Biochemist: What is the target, and how does the starting design sit on it?

Structural biologist: The target is a BrnT family toxin: MSHLTFDWDPRKDASNRKKHDVSFNEAKTAFTDEFGRLIADPDHSTDEDRFILLGTSIHSRLLVVCHCVRDGETIRIISARKADKQERKTYEGYRYA

The starting antibody Fv, numbered sequentially along each chain: VH: QVQLVQSGGGVVQPGRSLKLSCLASGYSLFILAENWVKQRPGRGLEWIGRIGVDKDTTHYNQDFKDRFTISRDKSKNTLYLQMNSLRPEDTAVYYCARGTFFSIRDWGQGTLVTVSS VL: DIQMTQSPSTLSASVGDRVTITCKASENVFLQLSWYQQKPGKAPKLLIYGAKIRRTGVPSRFSGSGSGTDFTLTISSLQPDDFATYYCGQNFFFPPTFGQGTKVEVK

Predicted starting complex, target first:
């Protein structure tokens, strides 16, 4: 199994696009960033298998993609937005240590 | 499923070169990079480097950068490791491996390289 | 480079035992930690990535936990197929690095 599958609630995709100008189709492309960072979702890290991907999309935007991993290694995208200044510094600061 | 079939190993004298091959077959979606990993007998794993699948950008562990080169022939779906100026400490099993940003996922069967006089 | 230290180096166990292997990173690697199984003469096999995500096909007796610097692989009830060497690996910092391995052998 060398490939991943994605799903999402279409209503959440629509609202995310309206609110953040990021489609979930773009968000899934951030999973192709070989320098992507996987971190715990600080708001849900204690009781859920939610993760944050900090990764660059095919449109060259650094995104924060909240997701979980379901049975069969399906990535459920929950929300996506552009990274802020602090998150960008974190992404760039850990690329080479 | 992905299969990685390796070839090109053998016994060589110090100072010589070898080129290892890794042929991939099967479905591969969302693979970001193709890696080489070294394992000396009775020892752990040591990452050599990788080549990105989209841009052919290479990245190397500094310990190998001056003597080892990673390349890919997309038309043959084949990954290569060129090893130059071989030393006795290069004696190891060499794995090619494919992965996502999460992890290395799929490994070839390994190729033994023996460097001895 | 980030040092990954596994404990123990060797572990003797019987079928049915609960087995726990630890991995400590020299710096915070967040969740970018994987566990691999390797049998003699065979390639490593990915078991767990993202510290706790089981690869499809890996038995549920394997579980991973931890974040940051301290990680654990647990085998809840050891089976004959589980005698092997286990490695942790991080890919948060460049270059990716691996632990020295933990050999789980029959008691």
């Amino acid at each position: 199994m060398s490939h991943l599958t994605f799903d999402w609630d279409p209503r959440k995709d629509a609202s995310n696009r309206k609110k953040h100008d990021v489609s979930f189709n773009e968000a899934k492309t951030a999973f192709t960033d070989e320098f992507g960072r996987l971190i715990a979702d600080p708001d849900h890290s204690t009781d859920e298998d939610r993760f944050i991907l900090l990764g660059t999309s095919i449109h060259s935007r650094l995104l924060v993609v909240c997701h979980c991993v379901r049975d069969g290694e399906t990535i459920r995208i929950i929300s996506a937005r552009k990274a802020d200044k602090q998150e960008r510094k974190t992404y760039e600061g850990y690329r080479y240590a | 499923q992905v299969q990685l079939v390796q070839s090109g190993g053998g016994v060589v004298q110090p100072g010589r070169s070898l080129k290892l091959s890794c042929l991939a077959s099967g479905y591969s979606l969302f693979i970001l990079a193709e890696n080489w990993v070294k394992q000396r007998p009775g020892r752990g794993l040591e990452w050599i480097g990788r080549i990105g699948v989209d841009k052919d950008t290479t990245h190397y562990n500094q310990d190998f950068k001056d003597r080892f080169t990673i390349s890919r022939d997309k038309s043959k779906n084949t990954l290569y490791l060129q090893m130059n100026s071989l030393r006795p400490e290069d004696t190891a099993v060499y794995y090619c491996a494919r992965g996502t940003f999460f992890s290395i996922r799929d490994w070839g069967q390994g190729t033994l390289v023996t460097v001895s006089s | 480079d980030i040092q990954m230290t596994q404990s123990p180096s060797t572990l003797s166990a019987s079928v049915g035992d609960r087995v726990t292997i630890t991995c400590k990173a020299s710096e915070n690697v967040f969740l970018q930690l994987s566990w691999y199984q390797q049998k003699p003469g065979k390639a490593p096999k990915l078991l767990i990535y993202g510290a706790k995500i089981r690869r499809t096909g890996v038995p549920s007796r394997f579980s991973g936990s931890g974040s940051g610097t301290d990680f654990t692989l647990t085998i809840s009830s050891l089976q004959p197929d589980d005698f092997a060497t286990y490695y942790c690996g991080q890919n948060f910092f460049f270059p990716p690095t691996f632990g020295q391995g933990t050999k789980v052998e029959v008691k």

All structures and binding effects here are computed, not measured. CDR-H3 and CDR-L1 meet around target L38, CDR-L2 covers target F51 and V69, and CDR-L3 reaches the target's C-terminal tail. Heavy-chain R50 and R105 form salt bridges with target E34 and E73, respectively.

Biochemist: Does heavy-chain L29F with light-chain R54Q enhance predicted affinity over the start?

Structural biologist: No, predicted affinity is greatly diminished, and no reliable pose emerges. The CDR-H1 leucine has no steady contact and the CDR-L2 arginine only grazes target E73, so contacts don't explain it.

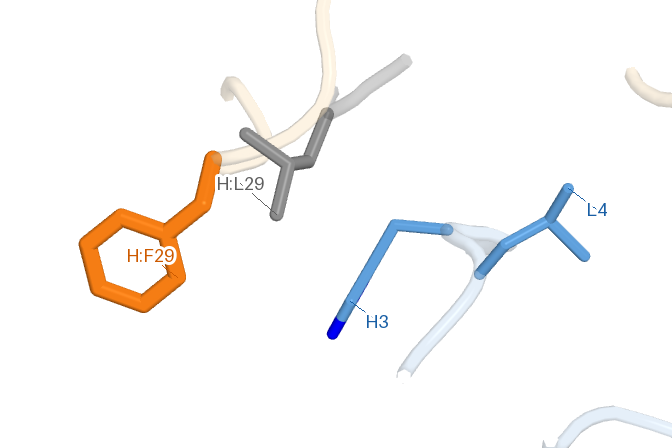
Heavy-chain L29F near target H3 and L4, with the old side chain gray, the new one orange and target residues blue. Throughout, dashed lines are the polar contacts of just the one model drawn; the text goes by what most predictions agree on, which may be fewer bonds.

Biochemist: Would heavy-chain R105Y with light-chain F93S compromise the modelled hold?

Structural biologist: Yes, likely, and the pose is uncertain. Tyrosine lacks the charge to pair with target E73, and serine lacks the ring that rests on target Y94 and A97. Either could matter.

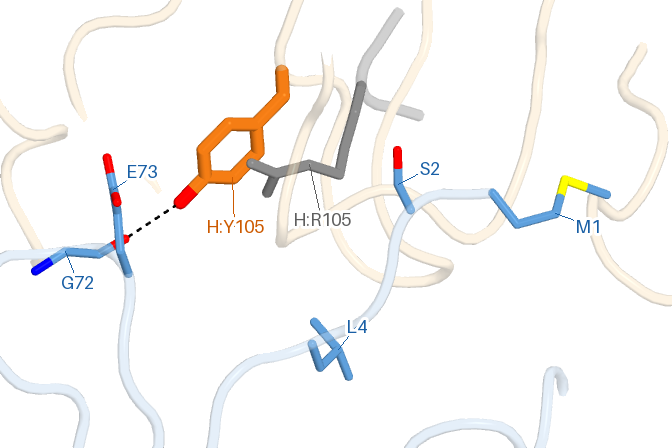
Heavy-chain R105Y near target L4, G72 and E73.

Biochemist: Would heavy-chain S28D with light-chain F94L be expected to raise or lower binding?

Structural biologist: Raise it greatly, most likely, making this the current lead. Both old residues hardly reach the target. Now the aspartate lies against target H3, while the leucine packs on target Y96 and makes backbone hydrogen bonds with target R95 and A97. Light-chain D1 and I2 also engage target A97. A better-seated tail may contribute, though neither substitution is tested alone.

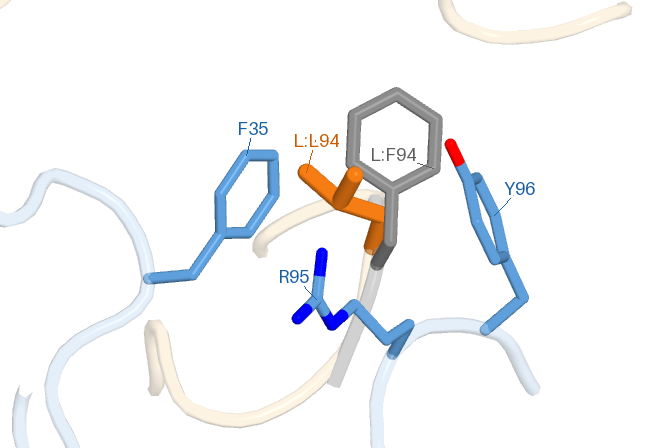
Light-chain F94L near target F35, R95 and Y96.

Biochemist: Does light-chain F30V with F92D enhance computed affinity over the current lead?

Structural biologist: No, it is predicted to be much weaker. Valine still touches target I39, and aspartate forms a salt bridge with target R37. But the old ring's packing on target R37 and Y94 goes, as do hydrogen bonds from light-chain 92 to target R37 and light-chain Q32 to target L38's backbone.

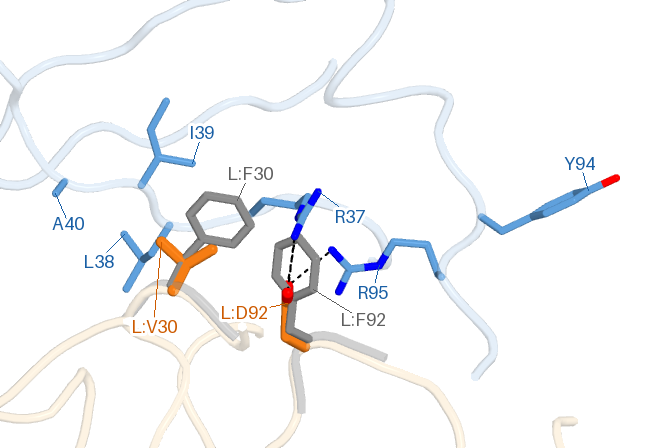
Light-chain F92D and F30V near target R37, I39 and Y94.

Biochemist: Would light-chain Q32Y with I53L be predicted to loosen the hold?

Structural biologist: Probably severely, with no dependable pose. Glutamine hydrogen-bonds to target L38's backbone, and isoleucine fits against target F51 and V69. A bulky ring or different branching may disturb those fits.

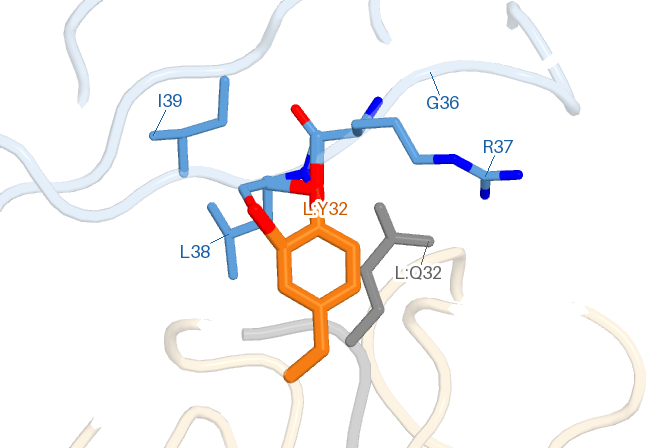
Light-chain Q32Y near target G36, R37 and L38.

Biochemist: Which way would heavy-chain D28S and R50G with light-chain L31M and I53V move predicted binding?

Structural biologist: Far down, most likely. Methionine and valine keep their predecessors' partners, and serine trades target H3 for the backbone of target S2. Glycine loses the salt bridge with target E34, a plausible but unisolated cause.

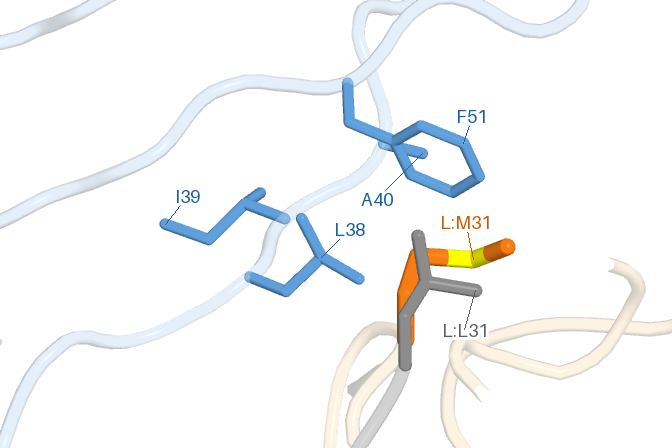
Light-chain L31M near target L38, I39, A40 and F51.

Biochemist: Does heavy-chain F101P with light-chain F92D, F93Y and L94I enhance modelled affinity?

Structural biologist: Yes, predicted affinity is enhanced, and this becomes the current lead. Heavy-chain 101 leaves the patch around target L38 and L53 for target T32, D33 and E34, while heavy-chain F102 picks up target L53. The aspartate pairs with target R37 and R95, tyrosine lies on target R95 and A97, and isoleucine adds target F35 while keeping the tail's backbone bonds. Light-chain F92D also appears in a losing step, so its value may depend on its neighbours.

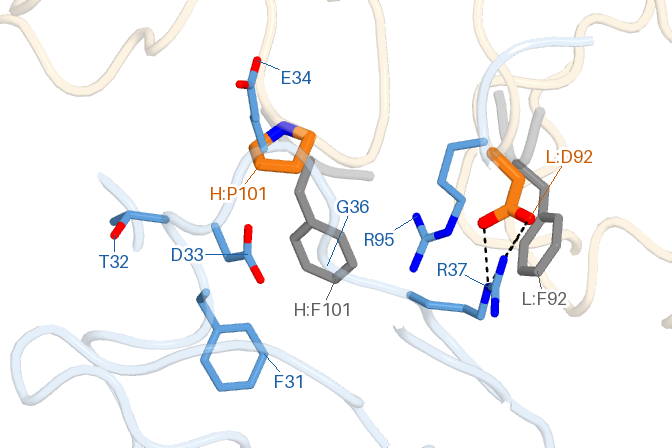
Heavy-chain F101P and light-chain F92D near target T32, E34, R37 and R95.

Biochemist: Would heavy-chain P101D with light-chain F30W be expected to compromise the hold?

Structural biologist: Yes, likely by a lot. The new aspartate touches only target E34, where like charges may repel. Tryptophan keeps target R37 and I39 and adds target T90, but light-chain D92 loses target R95.

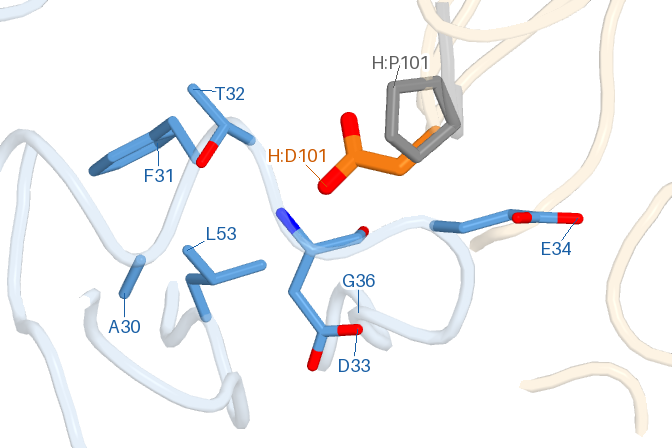
Heavy-chain P101D near target T32, D33 and E34.

Biochemist: Would heavy-chain R105S with light-chain R55Q be predicted to raise or lower binding?

Structural biologist: Lower it sharply, most likely. Serine loses the salt bridge with target E73, glutamine merely brushes target G72, and light-chain Y49 switches from target E73 to the target G72 backbone. Removing positive charge beside this glutamate seems costly.

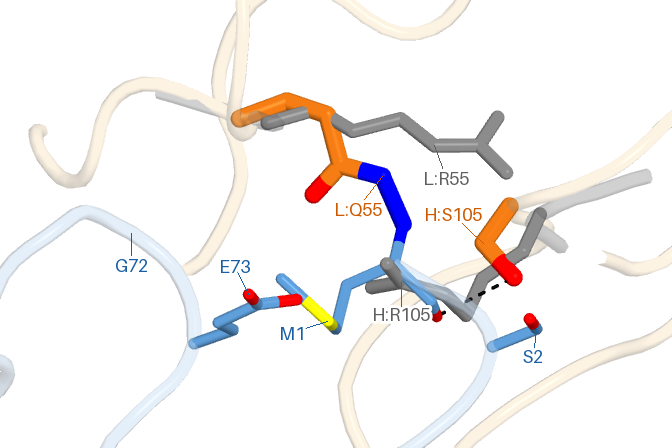
Heavy-chain R105S and light-chain R55Q near target G72 and E73.

Biochemist: Does light-chain F30I with L31R improve predicted affinity?

Structural biologist: No, computed affinity falls steeply, without a settled pose. The phenylalanine covers target R37 and I39, and the leucine nestles among target L38, I39, A40 and F51, a nonpolar patch that probably suits arginine poorly.

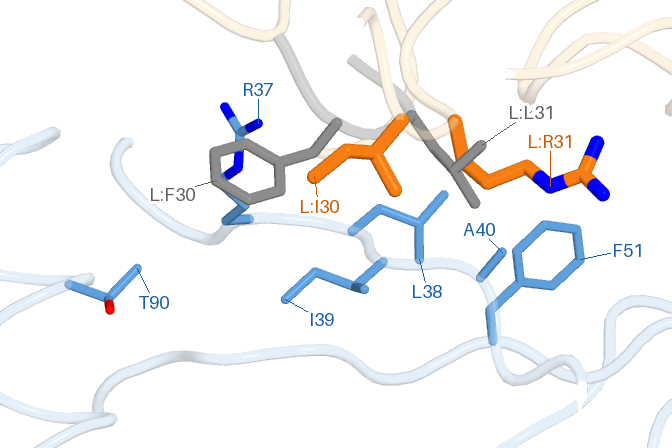
Light-chain L31R and F30I near target L38, I39 and F51.

Biochemist: Would heavy-chain Y27L with light-chain Q32K, K52R and D92L weaken the modelled hold?

Structural biologist: Yes, probably greatly, and the pose shifts. Heavy-chain 27 has no steady contact either way. Light-chain 32 moves its hydrogen bond from target L38 to G36, light-chain 52 leaves target F51, and light-chain 92 loses its salt bridges. Blame could be shared.

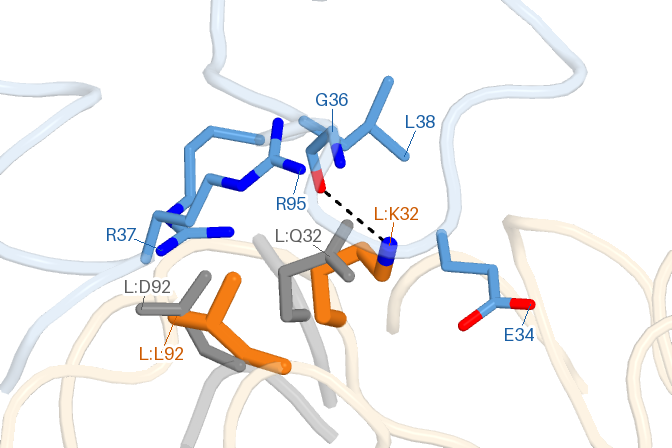
Light-chain Q32K and D92L near target G36, R37, L38 and R95.

Biochemist: Where would heavy-chain F102Y with light-chain K52R, T56N and D92L take computed binding?

Structural biologist: Much lower, most likely, with no trustworthy pose. Tyrosine may push a hydroxyl into the greasy patch of target F31, L38 and L53. The other substitutions replace partners of target F51, E73, R37 and R95, so no culprit is isolated.

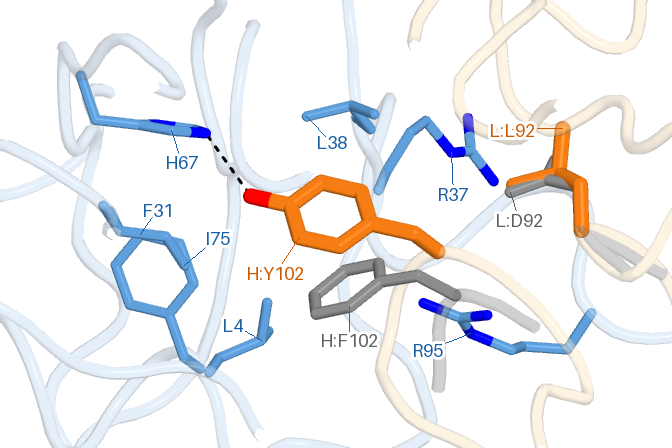
Heavy-chain F102Y and light-chain D92L near target F31, R37, L38 and R95.

Biochemist: Is light-chain L31S with T56S expected to enhance affinity?

Structural biologist: No, predicted affinity is diminished. Light-chain S31 keeps the backbone bond to target L38 and adds one to target A40, but stops packing on target I39 and F51. Light-chain S56 keeps its backbone bond to target E73 but loses the side-chain one. Serine may be too small at either site.

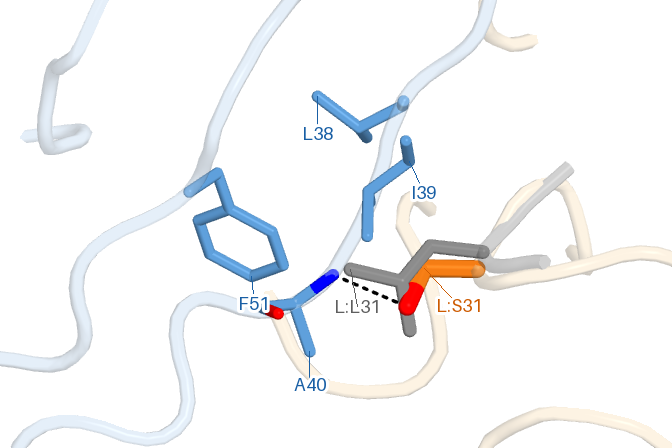
Light-chain L31S near target L38, I39, A40 and F51.

Biochemist: Would light-chain T56H with D92G compromise the predicted hold?

Structural biologist: Yes, likely severely. Histidine leans on target E73 without threonine's hydrogen bonds, and light-chain Y49 loses its bond there too. Glycine offers target R37 a backbone hydrogen bond in place of the salt bridges. Both polar sites appear to suffer.

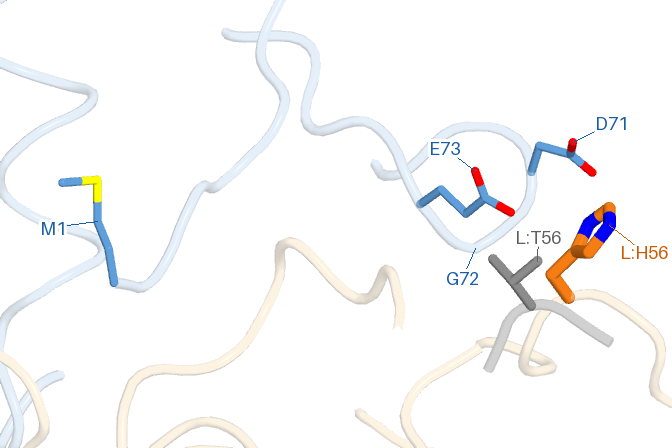
Light-chain T56H near target D71, G72 and E73.

Biochemist: Would heavy-chain R105Y with light-chain F30L, Y49R and I53L be expected to raise or lower binding?

Structural biologist: Lower it greatly, most likely, and the pose is unresolved. Heavy-chain R105 and light-chain Y49 both hold target E73, and adding arginine in the framework evidently doesn't rescue the combination. The leucines may also fit target I39 and F51 less well.

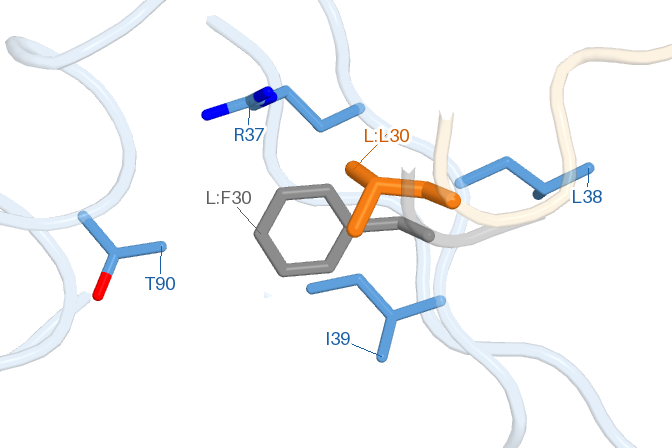
Light-chain F30L near target R37, I39 and T90.

Biochemist: Does light-chain I53G with I94W strengthen predicted affinity?

Structural biologist: No, modelled affinity is far lower, with no convincing pose. Glycine removes the side chain covering target F51 and V69. Tryptophan may be too bulky beside target F35 and Y96, consistent with the starting phenylalanine hardly engaging the tail.

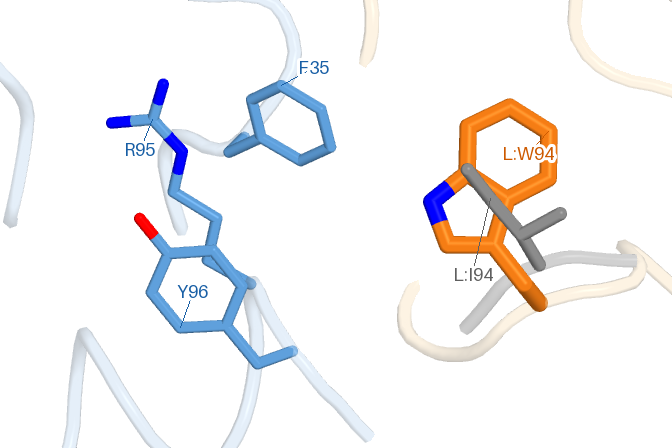
Light-chain I94W near target F35, R95 and Y96.

Biochemist: Would heavy-chain F30G and P101V with light-chain I53V and D92F be expected to loosen the hold?

Structural biologist: Yes, probably greatly, and the binder shifts. Glycine gives up target L4 and T32, heavy-chain 101 moves to target G36 and L53, and light-chain V53 keeps its partners. Phenylalanine packs on target R37 and Y94 but forfeits the salt bridges. Several losses may add up.

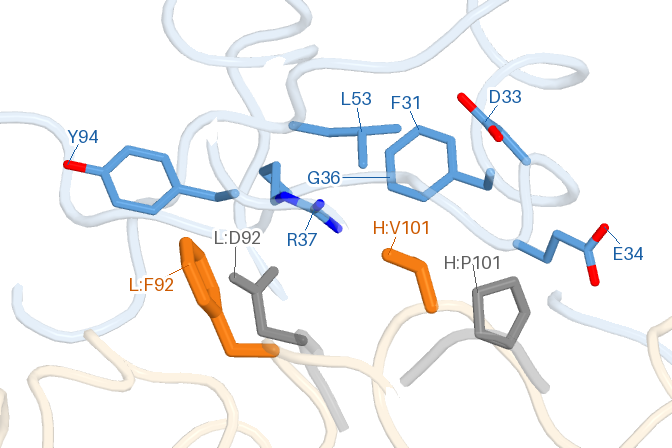
Heavy-chain P101V and light-chain D92F near target G36, R37, L53 and Y94.

Biochemist: Which design is best overall?

Structural biologist: The step seven lead, with heavy-chain S28D and F101P and light-chain F92D, F93Y and F94I. It is predicted to bind far better than the start, with a confidently modelled interface: VH: QVQLVQSGGGVVQPGRSLKLSCLASGYDLFILAENWVKQRPGRGLEWIGRIGVDKDTTHYNQDFKDRFTISRDKSKNTLYLQMNSLRPEDTAVYYCARGTPFSIRDWGQGTLVTVSS VL: DIQMTQSPSTLSASVGDRVTITCKASENVFLQLSWYQQKPGKAPKLLIYGAKIRRTGVPSRFSGSGSGTDFTLTISSLQPDDFATYYCGQNDYIPPTFGQGTKVEVK

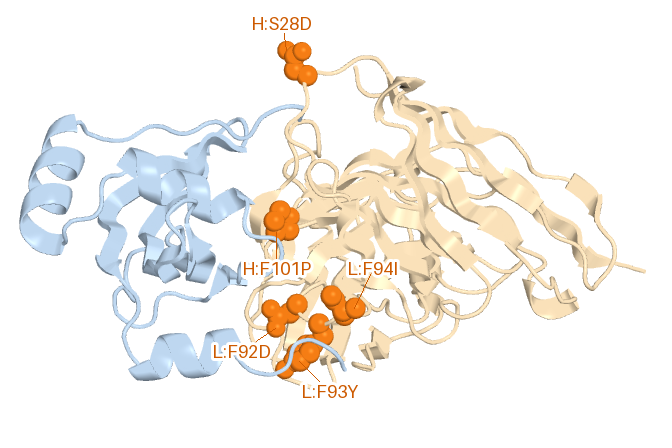
The final complex, target pale blue and binder pale orange, with side chains that differ from the start as orange spheres.

Biochemist: What does this target want from a binder?

Structural biologist: Substitutions come in groups, so individual preferences are inferred. The predictions favor nonpolar coverage: heavy-chain F102 and light-chain L31 around target L38, light-chain F30 on target I39, light-chain I53 on target F51 and V69, and heavy-chain F30 on target L4. They favor a medium aliphatic residue at light-chain 94, its backbone paired with the tail, and proline at heavy-chain 101 alongside the altered CDR-L3.

Around these, they favor heavy-chain R50 facing target E34, light-chain Q32 bonding to target L38's backbone, and heavy-chain R105 with light-chain Y49 and T56 holding target E73. Light-chain D92 suits a setting where it reaches both target R37 and R95. They disfavor stripping those polar partners, placing an acid beside target E34, shrinking or charging the nonpolar anchors, and adding bulk at light-chain 94.